# Reading a Minibinder Interface on Peptidyl-tRNA Hydrolase

The target was a peptidyl-tRNA hydrolase from the OSLEUM clade, a member of the enzyme family that frees tRNA from unfinished peptides.

Target sequence: MLRRPLLIASLGNPPPQYRNTLHSAGHTLLSSLQQTLSLPPFAKSRPHGNGLLSSGDDMTLWQSPTLMNVSGPALATAWKAFLRDLPNEDRSRAKLVVVHDELESPLGRIKARTGGSARGHNGLKSCVGSFGGMAFTRIGVGIGRPESRESRDVANYVLRKMSVVEMQKVREGVEEVVDILRKMQE

Starting 64-residue minibinder: DDEIVEKKIEMYKNEDGNTIVLLYPRYKGDEEFSDKPDSYLIPPEQKEFSPAFLLALRVFLERK

Predicted starting complex, target first:
Amino acid sequence: MLRRPLLIASLGNPPPQYRNTLHSAGHTLLSSLQQTLSLPPFAKSRPHGNGLLSSGDDMTLWQSPTLMNVSGPALATAWKAFLRDLPNEDRSRAKLVVVHDELESPLGRIKARTGGSARGHNGLKSCVGSFGGMAFTRIGVGIGRPESRESRDVANYVLRKMSVVEMQKVREGVEEVVDILRKMQE
Amino acid sequence: DDEIVEKKIEMYKNEDGNTIVLLYPRYKGDEEFSDKPDSYLIPPEQKEFSPAFLLALRVFLERK
């Protein structure tokens, strides 16, 4: 292996009920990423926290199988299994990337960062609880925001299913995500 | 470190007949509940809360 092993995990609420909702845009982006990288179809993996797994030579994709606020324990299980499957010499250089929806960022905008606050995203908070901090790279995919700040309006917005046009804007971010991931491997 | 000092649960039917459940924390130092609650949708054909939803609710209620 010449490239750094990466586990790329998406947060979101699970299909079919929440498929392609704005709050599950991380899952939508990862599905497009799987196709772009020509990785195997996602399949449920019990050792990986019952998440949906697609493994390649140097990138492994994982989609959270749980409701948003319980994502952390599942991801921690998946991360431990991912590391266990690597040769010992590769484990210390492996990295975790967490892909999530980003309220108030323009639809489809890709932002990568390390650290920062999990405040305002309940899946990231769950992950912080399970990992004891924000020791992973985050890739936020923008989902916009409603004009209203009322909690019911925000909830309706993030639970709404994306239109075909909106899904296409999310999928267009995949090229930038691939570039970010390849740089992390260099 | 965000300490939770109060919790509120709101449940209502939306115009499509789905039950929406909102789980609001209020953090120490804040006068108001969060404007970004955990949100869940329960379709009308679902007659019982799912084990997955009950787990999510339990995790929220036990959070400090």
């Amino acid at each position: 292996m010449l490239r750094r092993p990466l586990l790329i995990a998406s947060l979101g609420n699970p299909p079919p009920q929440y498929r392609n909702t704005l709050h599950s845009a991380g899952h939508t982006l990862l599905s497009s990423l799987q196709q772009t990288l020509s990785l195997p179809p996602f399949a449920k993996s019990r050792p990986h926290g019952n998440g949906l797994l697609s493994s390649g030579d140097d990138m492994t994709l994982w989609q959270s199988p749980t409701l948003m606020n319980v994502s952390g324990p599942a991801l921690a299980t998946a991360w431990k299994a991912f590391l266990r499957d690597l040769p010992n010499e590769d484990r210390s250089r492996a990295k975790l990337v967490v892909v999530h929806d980003e309220l108030e960022s323009p639809l489809g905008r890709i932002k990568a960062r390390t650290g920062g606050s999990a405040r305002g995203h309940n899946g990231l908070k769950s992950c912080v609880g399970s990992f004891g901090g924000m020791a992973f790279t985050r890739i936020g995919v923008g989902i916009g925001r409603p004009e209203s700040r009322e909690s019911r309006d925000v909830a309706n917005y993030v639970l709404r299913k994306m239109s075909v046009v909106e899904m296409q804007k999310v999928r267009e971010g995949v090229e930038e995500v691939v570039d970010i991931l390849r740089k992390m491997q260099e | 470190d965000d300490e939770i000092v109060e919790k509120k649960i709101e449940m209502y039917k939306n115009e499509d007949g789905n039950t929406i459940v909102l789980l609001y924390p209020r953090y120490k130092g804040d006068e108001e509940f969060s404007d970004k609650p955990d949100s869940y949708l329960i379709p009308p054909e679902q007659k019982e809360f799912s084990p997955a939803f009950l787990l999510a609710l339990r995790v929220f209620l036990e959070r400090k």

The target's site combined a nonpolar patch at L67 and V70 beside N69, a charged stretch from L103 and E104 across to R119, N122 and K125, and a helical face running from S151 to L159. The binder met it with three strands, their loops and a helix.

All structures were computer models, and all effects on binding were predicted from them rather than measured. Each round mutated the parent, meaning the best binder so far.

## Round 1: P43→N

It seemed that P43→N would lower affinity for the target. The loop proline had only grazed target Q17, and asparagine found no lasting partner. So small a contact explains little; proline may instead have helped by stiffening the loop after strand 3.

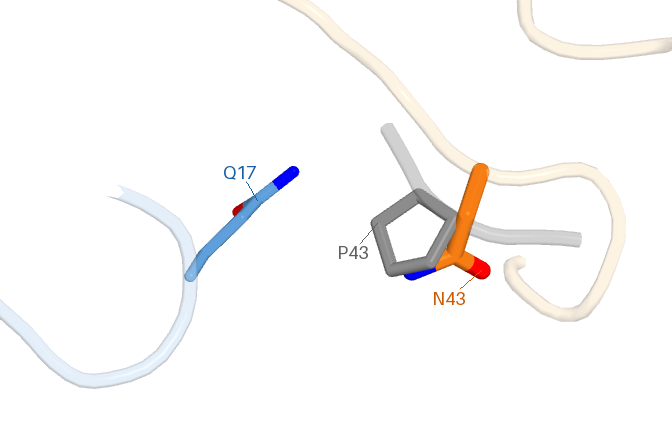
P43→N near target Q17, with the old side chain gray, the new one orange and target residues blue. These views use one predicted model apiece and draw its polar contacts as dashes; a bond that most other predictions lack is treated as absent in the text.

## Round 2: E10→Y + D38→S + S39→W

When E10→Y + D38→S + S39→W was assessed, the binder was predicted to fall far below the parent. E10 had formed a salt bridge with target R152, while on strand 3, D38 had hydrogen-bonded to target N69 and N122 and S39 had rested against target L159. The variant could not be placed reliably. Lost charge and added bulk were both plausible causes.

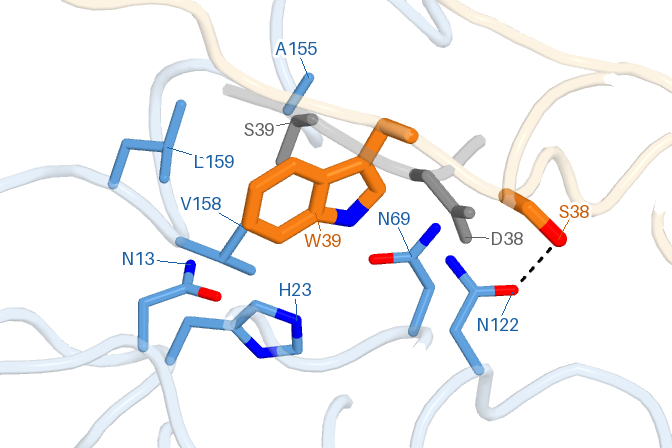
D38→S and S39→W with target N69, N122, A155 and L159.

## Round 3: D30→W + P43→T + A56→L

Against the parent, D30→W + P43→T + A56→L was predicted to give a much poorer binder, with no trustworthy pose. Tryptophan could not replace the salt bridge from loop residue D30 to target R119. Helical A56 had lain against target L67, with a backbone hydrogen bond to target N69, so leucine may have crowded a close fit. No single mutation could be blamed.

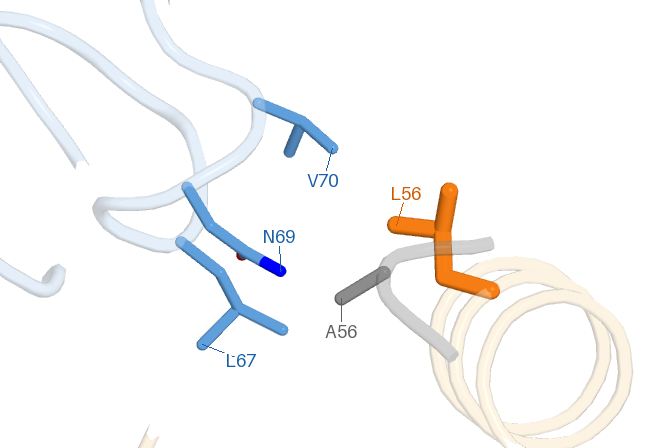
A56→L beside target L67, N69 and V70.

## Round 4: S39→V

With S39→V, binding was likely to be comparable. Valine, which suits strands, kept the contact with target L159 and also reached target A155, while binder Y12 gained a hydrogen bond to the backbone of target R152. These additions brought no clear advantage, and serine stayed.

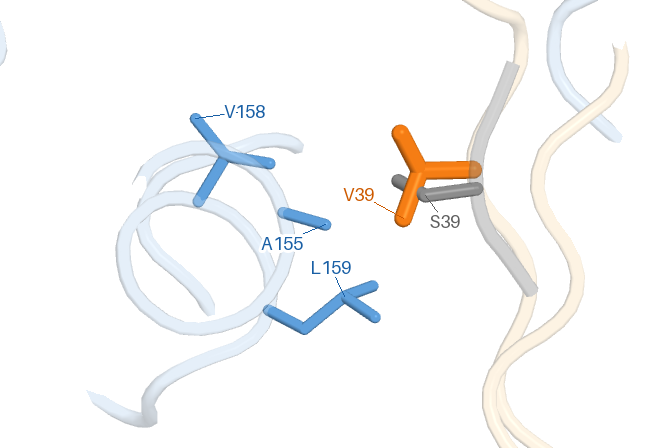
S39→V facing target A155, V158 and L159.

## Round 5: Y40→F

Taken on its own, Y40→F appeared to favor binding in the model. This strand 3 ring still lay against target L67 but lost its hydrogen bond to target N69. Binder D38 also lost its hydrogen bond to that asparagine, and binder Y27 and K36 slipped off target R119 and L103, respectively.

The contacts therefore did not explain the gain. One possibility is that the hydroxyl cost more to strip of water than its hydrogen bond repaid. This variant became the parent.

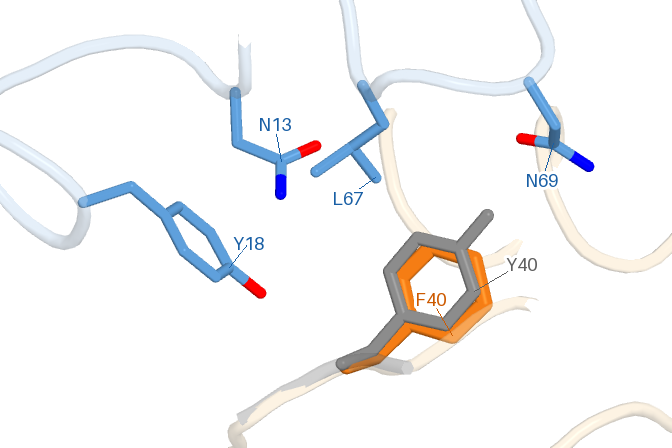
Y40→F among target N13, Y18, L67 and N69.

## Round 6: K36→Y + D38→E + F40→Y

It seemed that K36→Y + D38→E + F40→Y would leave affinity lower. In its loop, Y36 added packing with target L103 and a hydrogen bond to target E104, but lacked lysine's backbone bond to target N122. E38 traded a hydrogen bond to target N122 for one to target N69, which Y40 also bonded. Reversing the previous gain may have contributed, as may removing a positive charge near the target's glutamate.

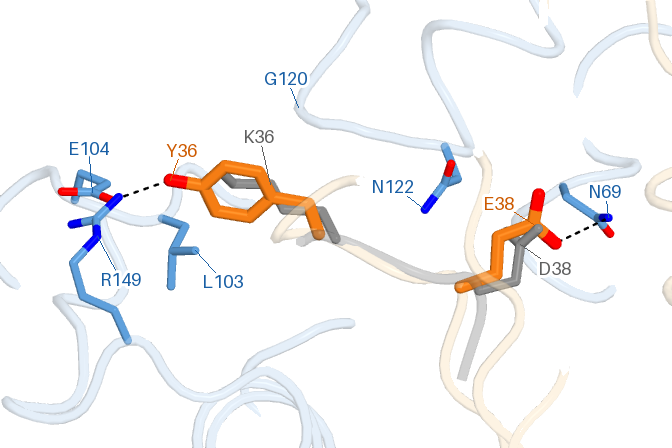
K36→Y and D38→E with target N69, L103, E104, G120 and N122.

## Round 7: D30→Y + D35→E + P43→V

On assessment, D30→Y + D35→E + P43→V was predicted to underperform the parent badly, and its placement was uncertain. Among these loop residues, D35 and P43 had only brushed target S151 and Q17, whereas D30 had paired with target R119. Losing that salt bridge or the proline's rigidity could have mattered.

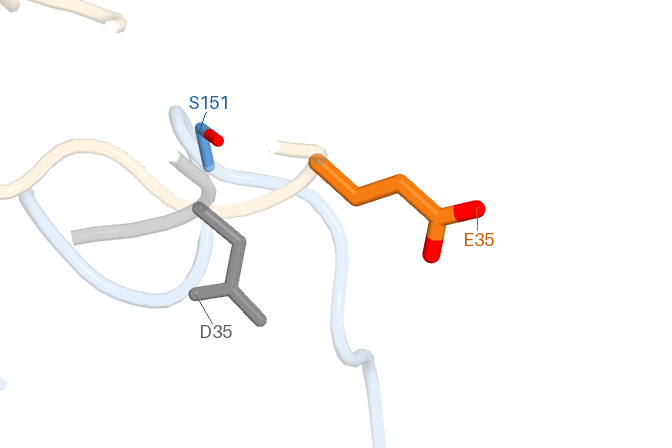
D35→E near target S151, with the variant laid onto the earlier design's pose.

## Round 8: A52→I

Relative to the parent, A52→I was predicted to weaken binding. The helical alanine had scarcely reached target L67; isoleucine packed against it, and binder L41 gained contact with target Y18. Added packing did not account for the decline. A larger side chain may have disturbed how the helix sat.

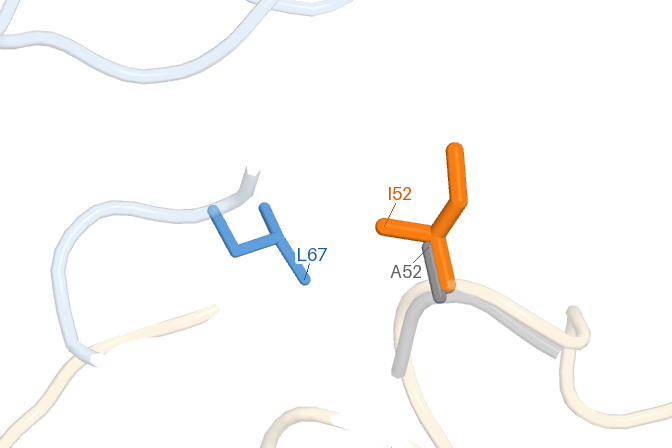
A52→I beside target L67.

## Round 9: I20→T + Y24→T + F53→V

With I20→T + Y24→T + F53→V, binding was likely to be poorer. On strand 2, I20 and Y24 had packed against target L159 and S151, which the smaller threonines hardly reached. Helix position 53 stayed marginal to target L67. Despite new binder contacts with target S151 and R119, the salt bridge from binder E10 to target R152 disappeared, suggesting a looser grip on the target's helical face.

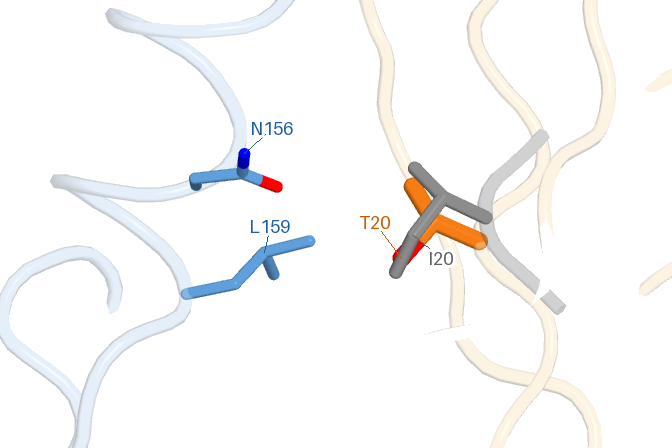
I20→T near target N156 and L159.

## Round 10: L41→K + A56→Q + F60→A

Taken together, L41→K + A56→Q + F60→A appeared to disfavor binding strongly, and no dependable pose emerged. L41 on strand 3 had packed against target L159 and made backbone hydrogen bonds to target Q17 and Y18. A56 had fitted against target L67, while F60, also helical, had skimmed target N69. Long polar side chains probably suited the leucine surfaces poorly, though their effects were not separated.

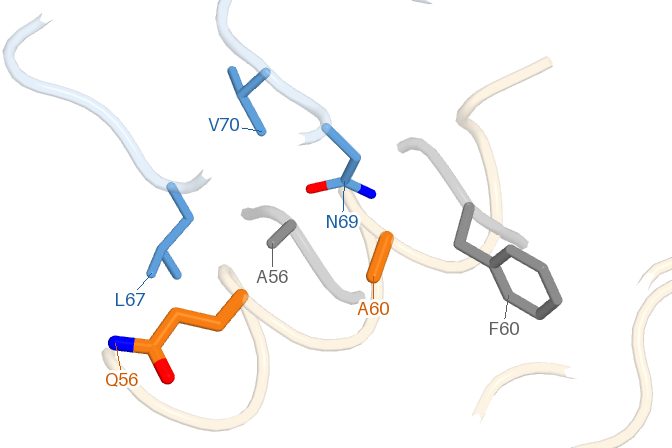
A56→Q and F60→A near target L67, N69 and V70, with the variant laid onto the earlier design's pose.

## Round 11: Y27→R

It seemed that Y27→R would leave affinity about where it was. The strand 2 tyrosine had leaned on target K125. Arginine held no steady contact, understandably in a positively charged neighborhood, while binder L41 picked up target Y18. The ring looked dispensable here, but the parent was kept.

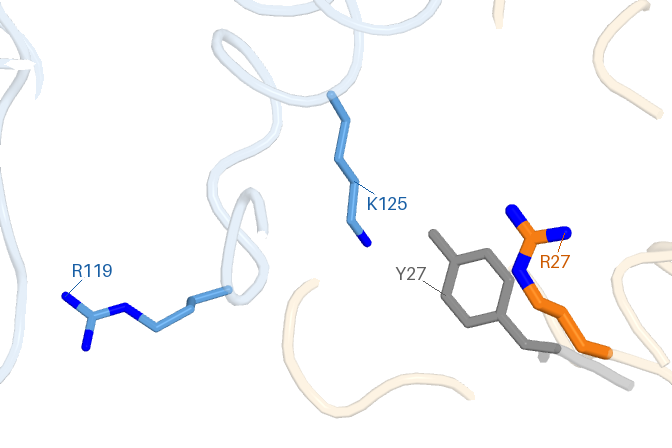
Y27→R near target R119 and K125.

## Round 12: D38→W + A52→L + F60→M

Once assessed, D38→W + A52→L + F60→M was predicted to trail the parent by a wide margin, without a credible pose. D38 had nestled against target N69 and N122, hydrogen-bonding to the latter, and tryptophan may have been too bulky for that polar spot. A52 and F60 had made only glancing contacts, although enlarging position 52 had already proved unfavorable in the predictions.

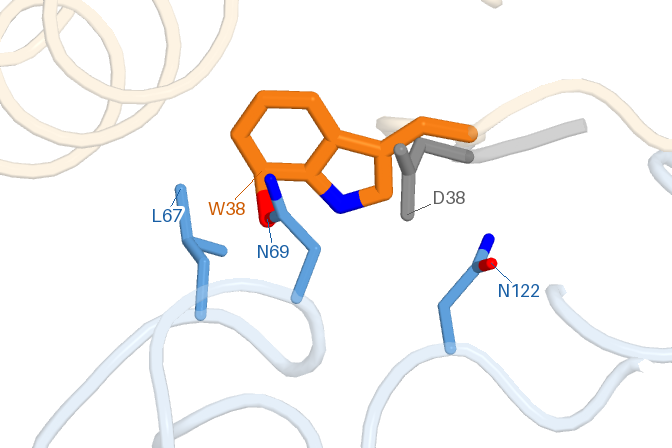
D38→W among target L67, N69 and N122.

## Round 13: D35→N

Against the parent, D35→N was predicted to leave binding essentially unchanged. The loop aspartate had just brushed target S151; asparagine hydrogen-bonded to the backbone of target R149, and binder R63 met target K125. The charge seemed optional in this parent, and the mutation was not retained.

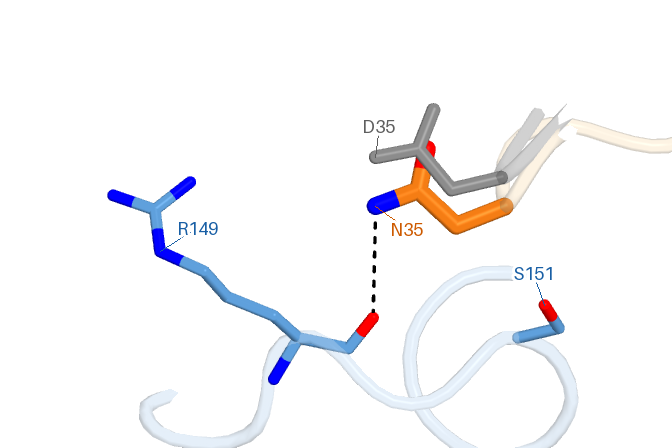
D35→N near target R149 and S151.

## Round 14: L23→F + Y24→Q + K36→R

With L23→F + Y24→Q + K36→R, binding was likely to be better. R36 kept lysine's packing on target G120 and backbone bond to target N122. It added packing with target L103, a salt bridge to target E104 and a hydrogen bond to the backbone of target G120, as befits arginine's broad, donor-rich tip.

On strand 2, Q24 replaced ring packing with a hydrogen bond to target S151, and F23 lightly touched target N69 where leucine had no steady partner. Binder L22 moved from target A155 to S151, and binder S34 and S39 gained contacts with target S151 and A155, respectively. No mutation was isolated, so the credit belonged to the set, which became the parent.

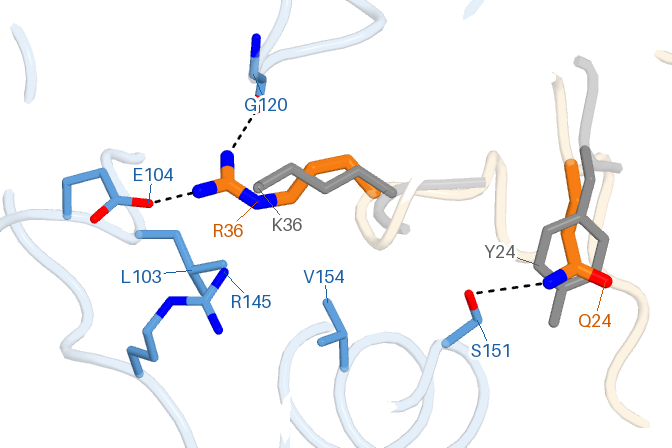
K36→R and Y24→Q with target L103, E104, G120 and S151.

## Round 15: S39→M + P43→Y + F60→Y

As a group, S39→M + P43→Y + F60→Y appeared to disfavor binding severely, and the model could not settle on a pose. S39 had fitted against target A155 and L159, where valine had been tolerated but methionine may have been too long. P43 and F60 had been peripheral, so any harm there may have come through the binder's own shape.

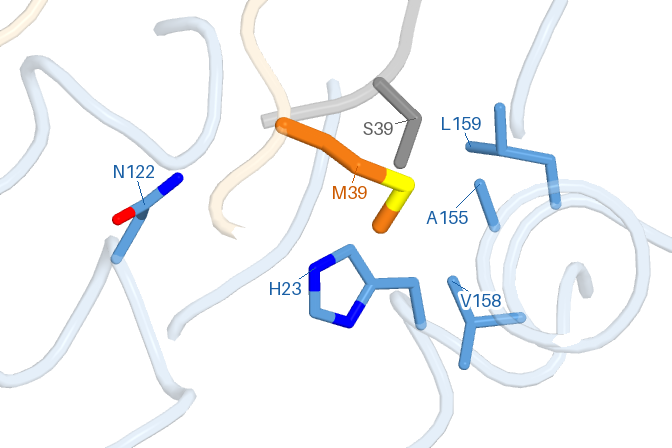
S39→M facing target A155, V158 and L159.

## Round 16: L22→V

It seemed that L22→V would leave affinity much the same. This strand 2 side chain exchanged target S151 and R152 for A155, while binder Y12, Q24 and D35 gained packing with target N156, S151 and R149, respectively. Neighbors apparently compensated for the shorter residue. Leucine stayed.

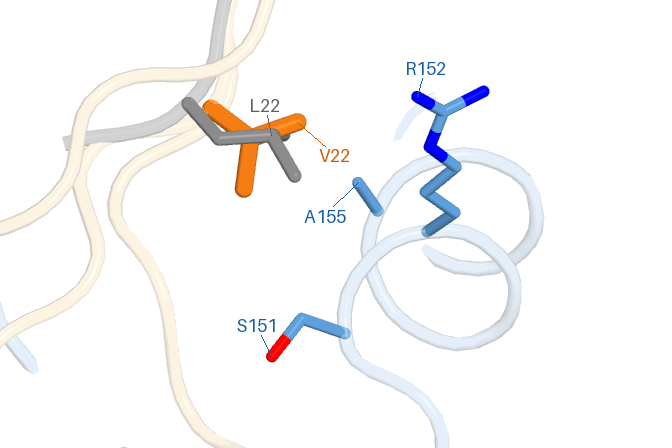
L22→V against target S151, R152 and A155.

## Round 17: L55→E

When L55→E was assessed, the binder was predicted to perform like the parent. The helical leucine had packed against target V70, which glutamate only grazed. Tolerance of a charge suggested an exposed position at the rim of the interface. The mutation was not carried forward.

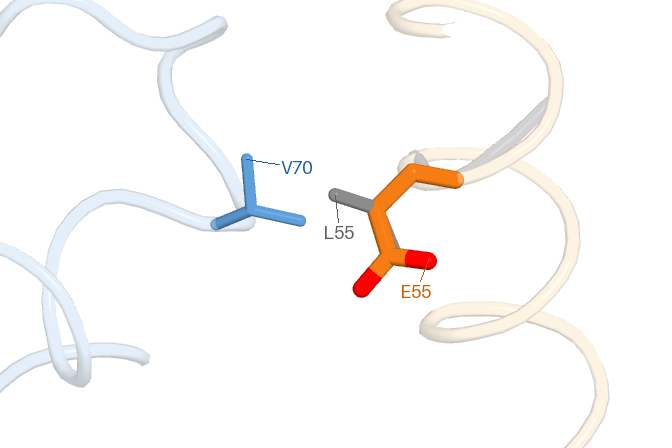
L55→E beside target V70.

## Round 18: Y27→R + D38→E + F40→Y

Compared with the parent, Y27→R + D38→E + F40→Y was predicted to give a poorer binder. R27 lost tyrosine's contacts with target R119 and K125. E38 and Y40 again hydrogen-bonded to target N69, while binder positions 36, 37 and 38 each lost a hydrogen bond to target G120 or N122. Since Y27→R had been neutral in an earlier parent, suspicion fell on the pair shared with round 6.

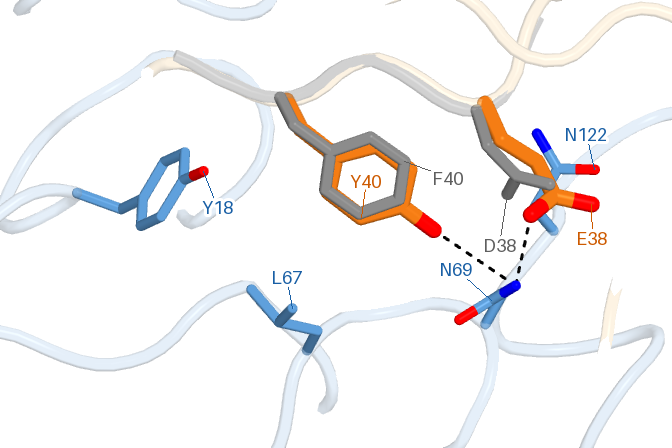
F40→Y and D38→E with target Y18, L67, N69 and N122.

## What the target wants from a binder

The best design came from round 14 and carried L23→F + Y24→Q + K36→R + Y40→F. Its modelled interface was confident, and it was predicted to bind far better than the start.

Final sequence: DDEIVEKKIEMYKNEDGNTIVLFQPRYKGDEEFSDRPDSFLIPPEQKEFSPAFLLALRVFLERK

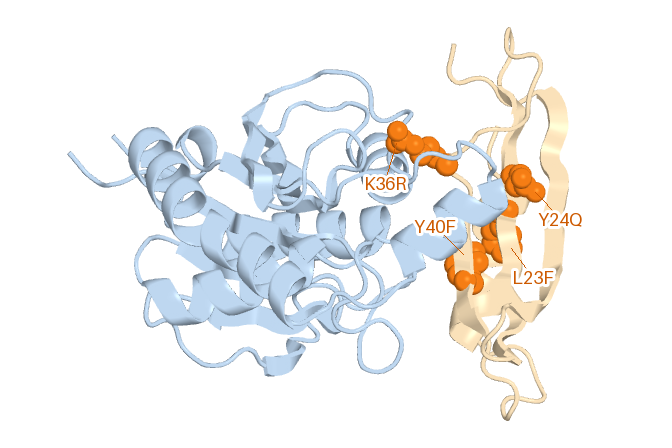
The final complex, with the target pale blue, the binder pale orange and side chains that differ from the start shown as orange spheres.

The predictions favored a nonpolar fit around target L67 and V70, supplied by binder F40, a small A56 and V59. Phenylalanine over tyrosine at 40 was the only gain traced to a single mutation. Target L159 was covered by hydrophobic I20 and L41 and a compact residue at 39, with the L41 backbone bonding to target Q17 and Y18.

Around these patches, the favored design matched the target's charges and polar groups: binder E10 with target R152, D30 with R119, R36 with E104 and G120, a short D38 with N122, and Q24 with S151. Support for these pairings came from the modelled contacts and combined mutations. Binder positions 22, 27, 35 and 55 each tolerated the single substitution tried.

The predictions argued against replacing P43, enlarging A52 or restoring the hydroxyl at 40. Less directly, they discouraged bulk at 38, 39 and 56 and loss of the acids at 10 and 30. Extra contacts alone were a poor guide to better predicted binding.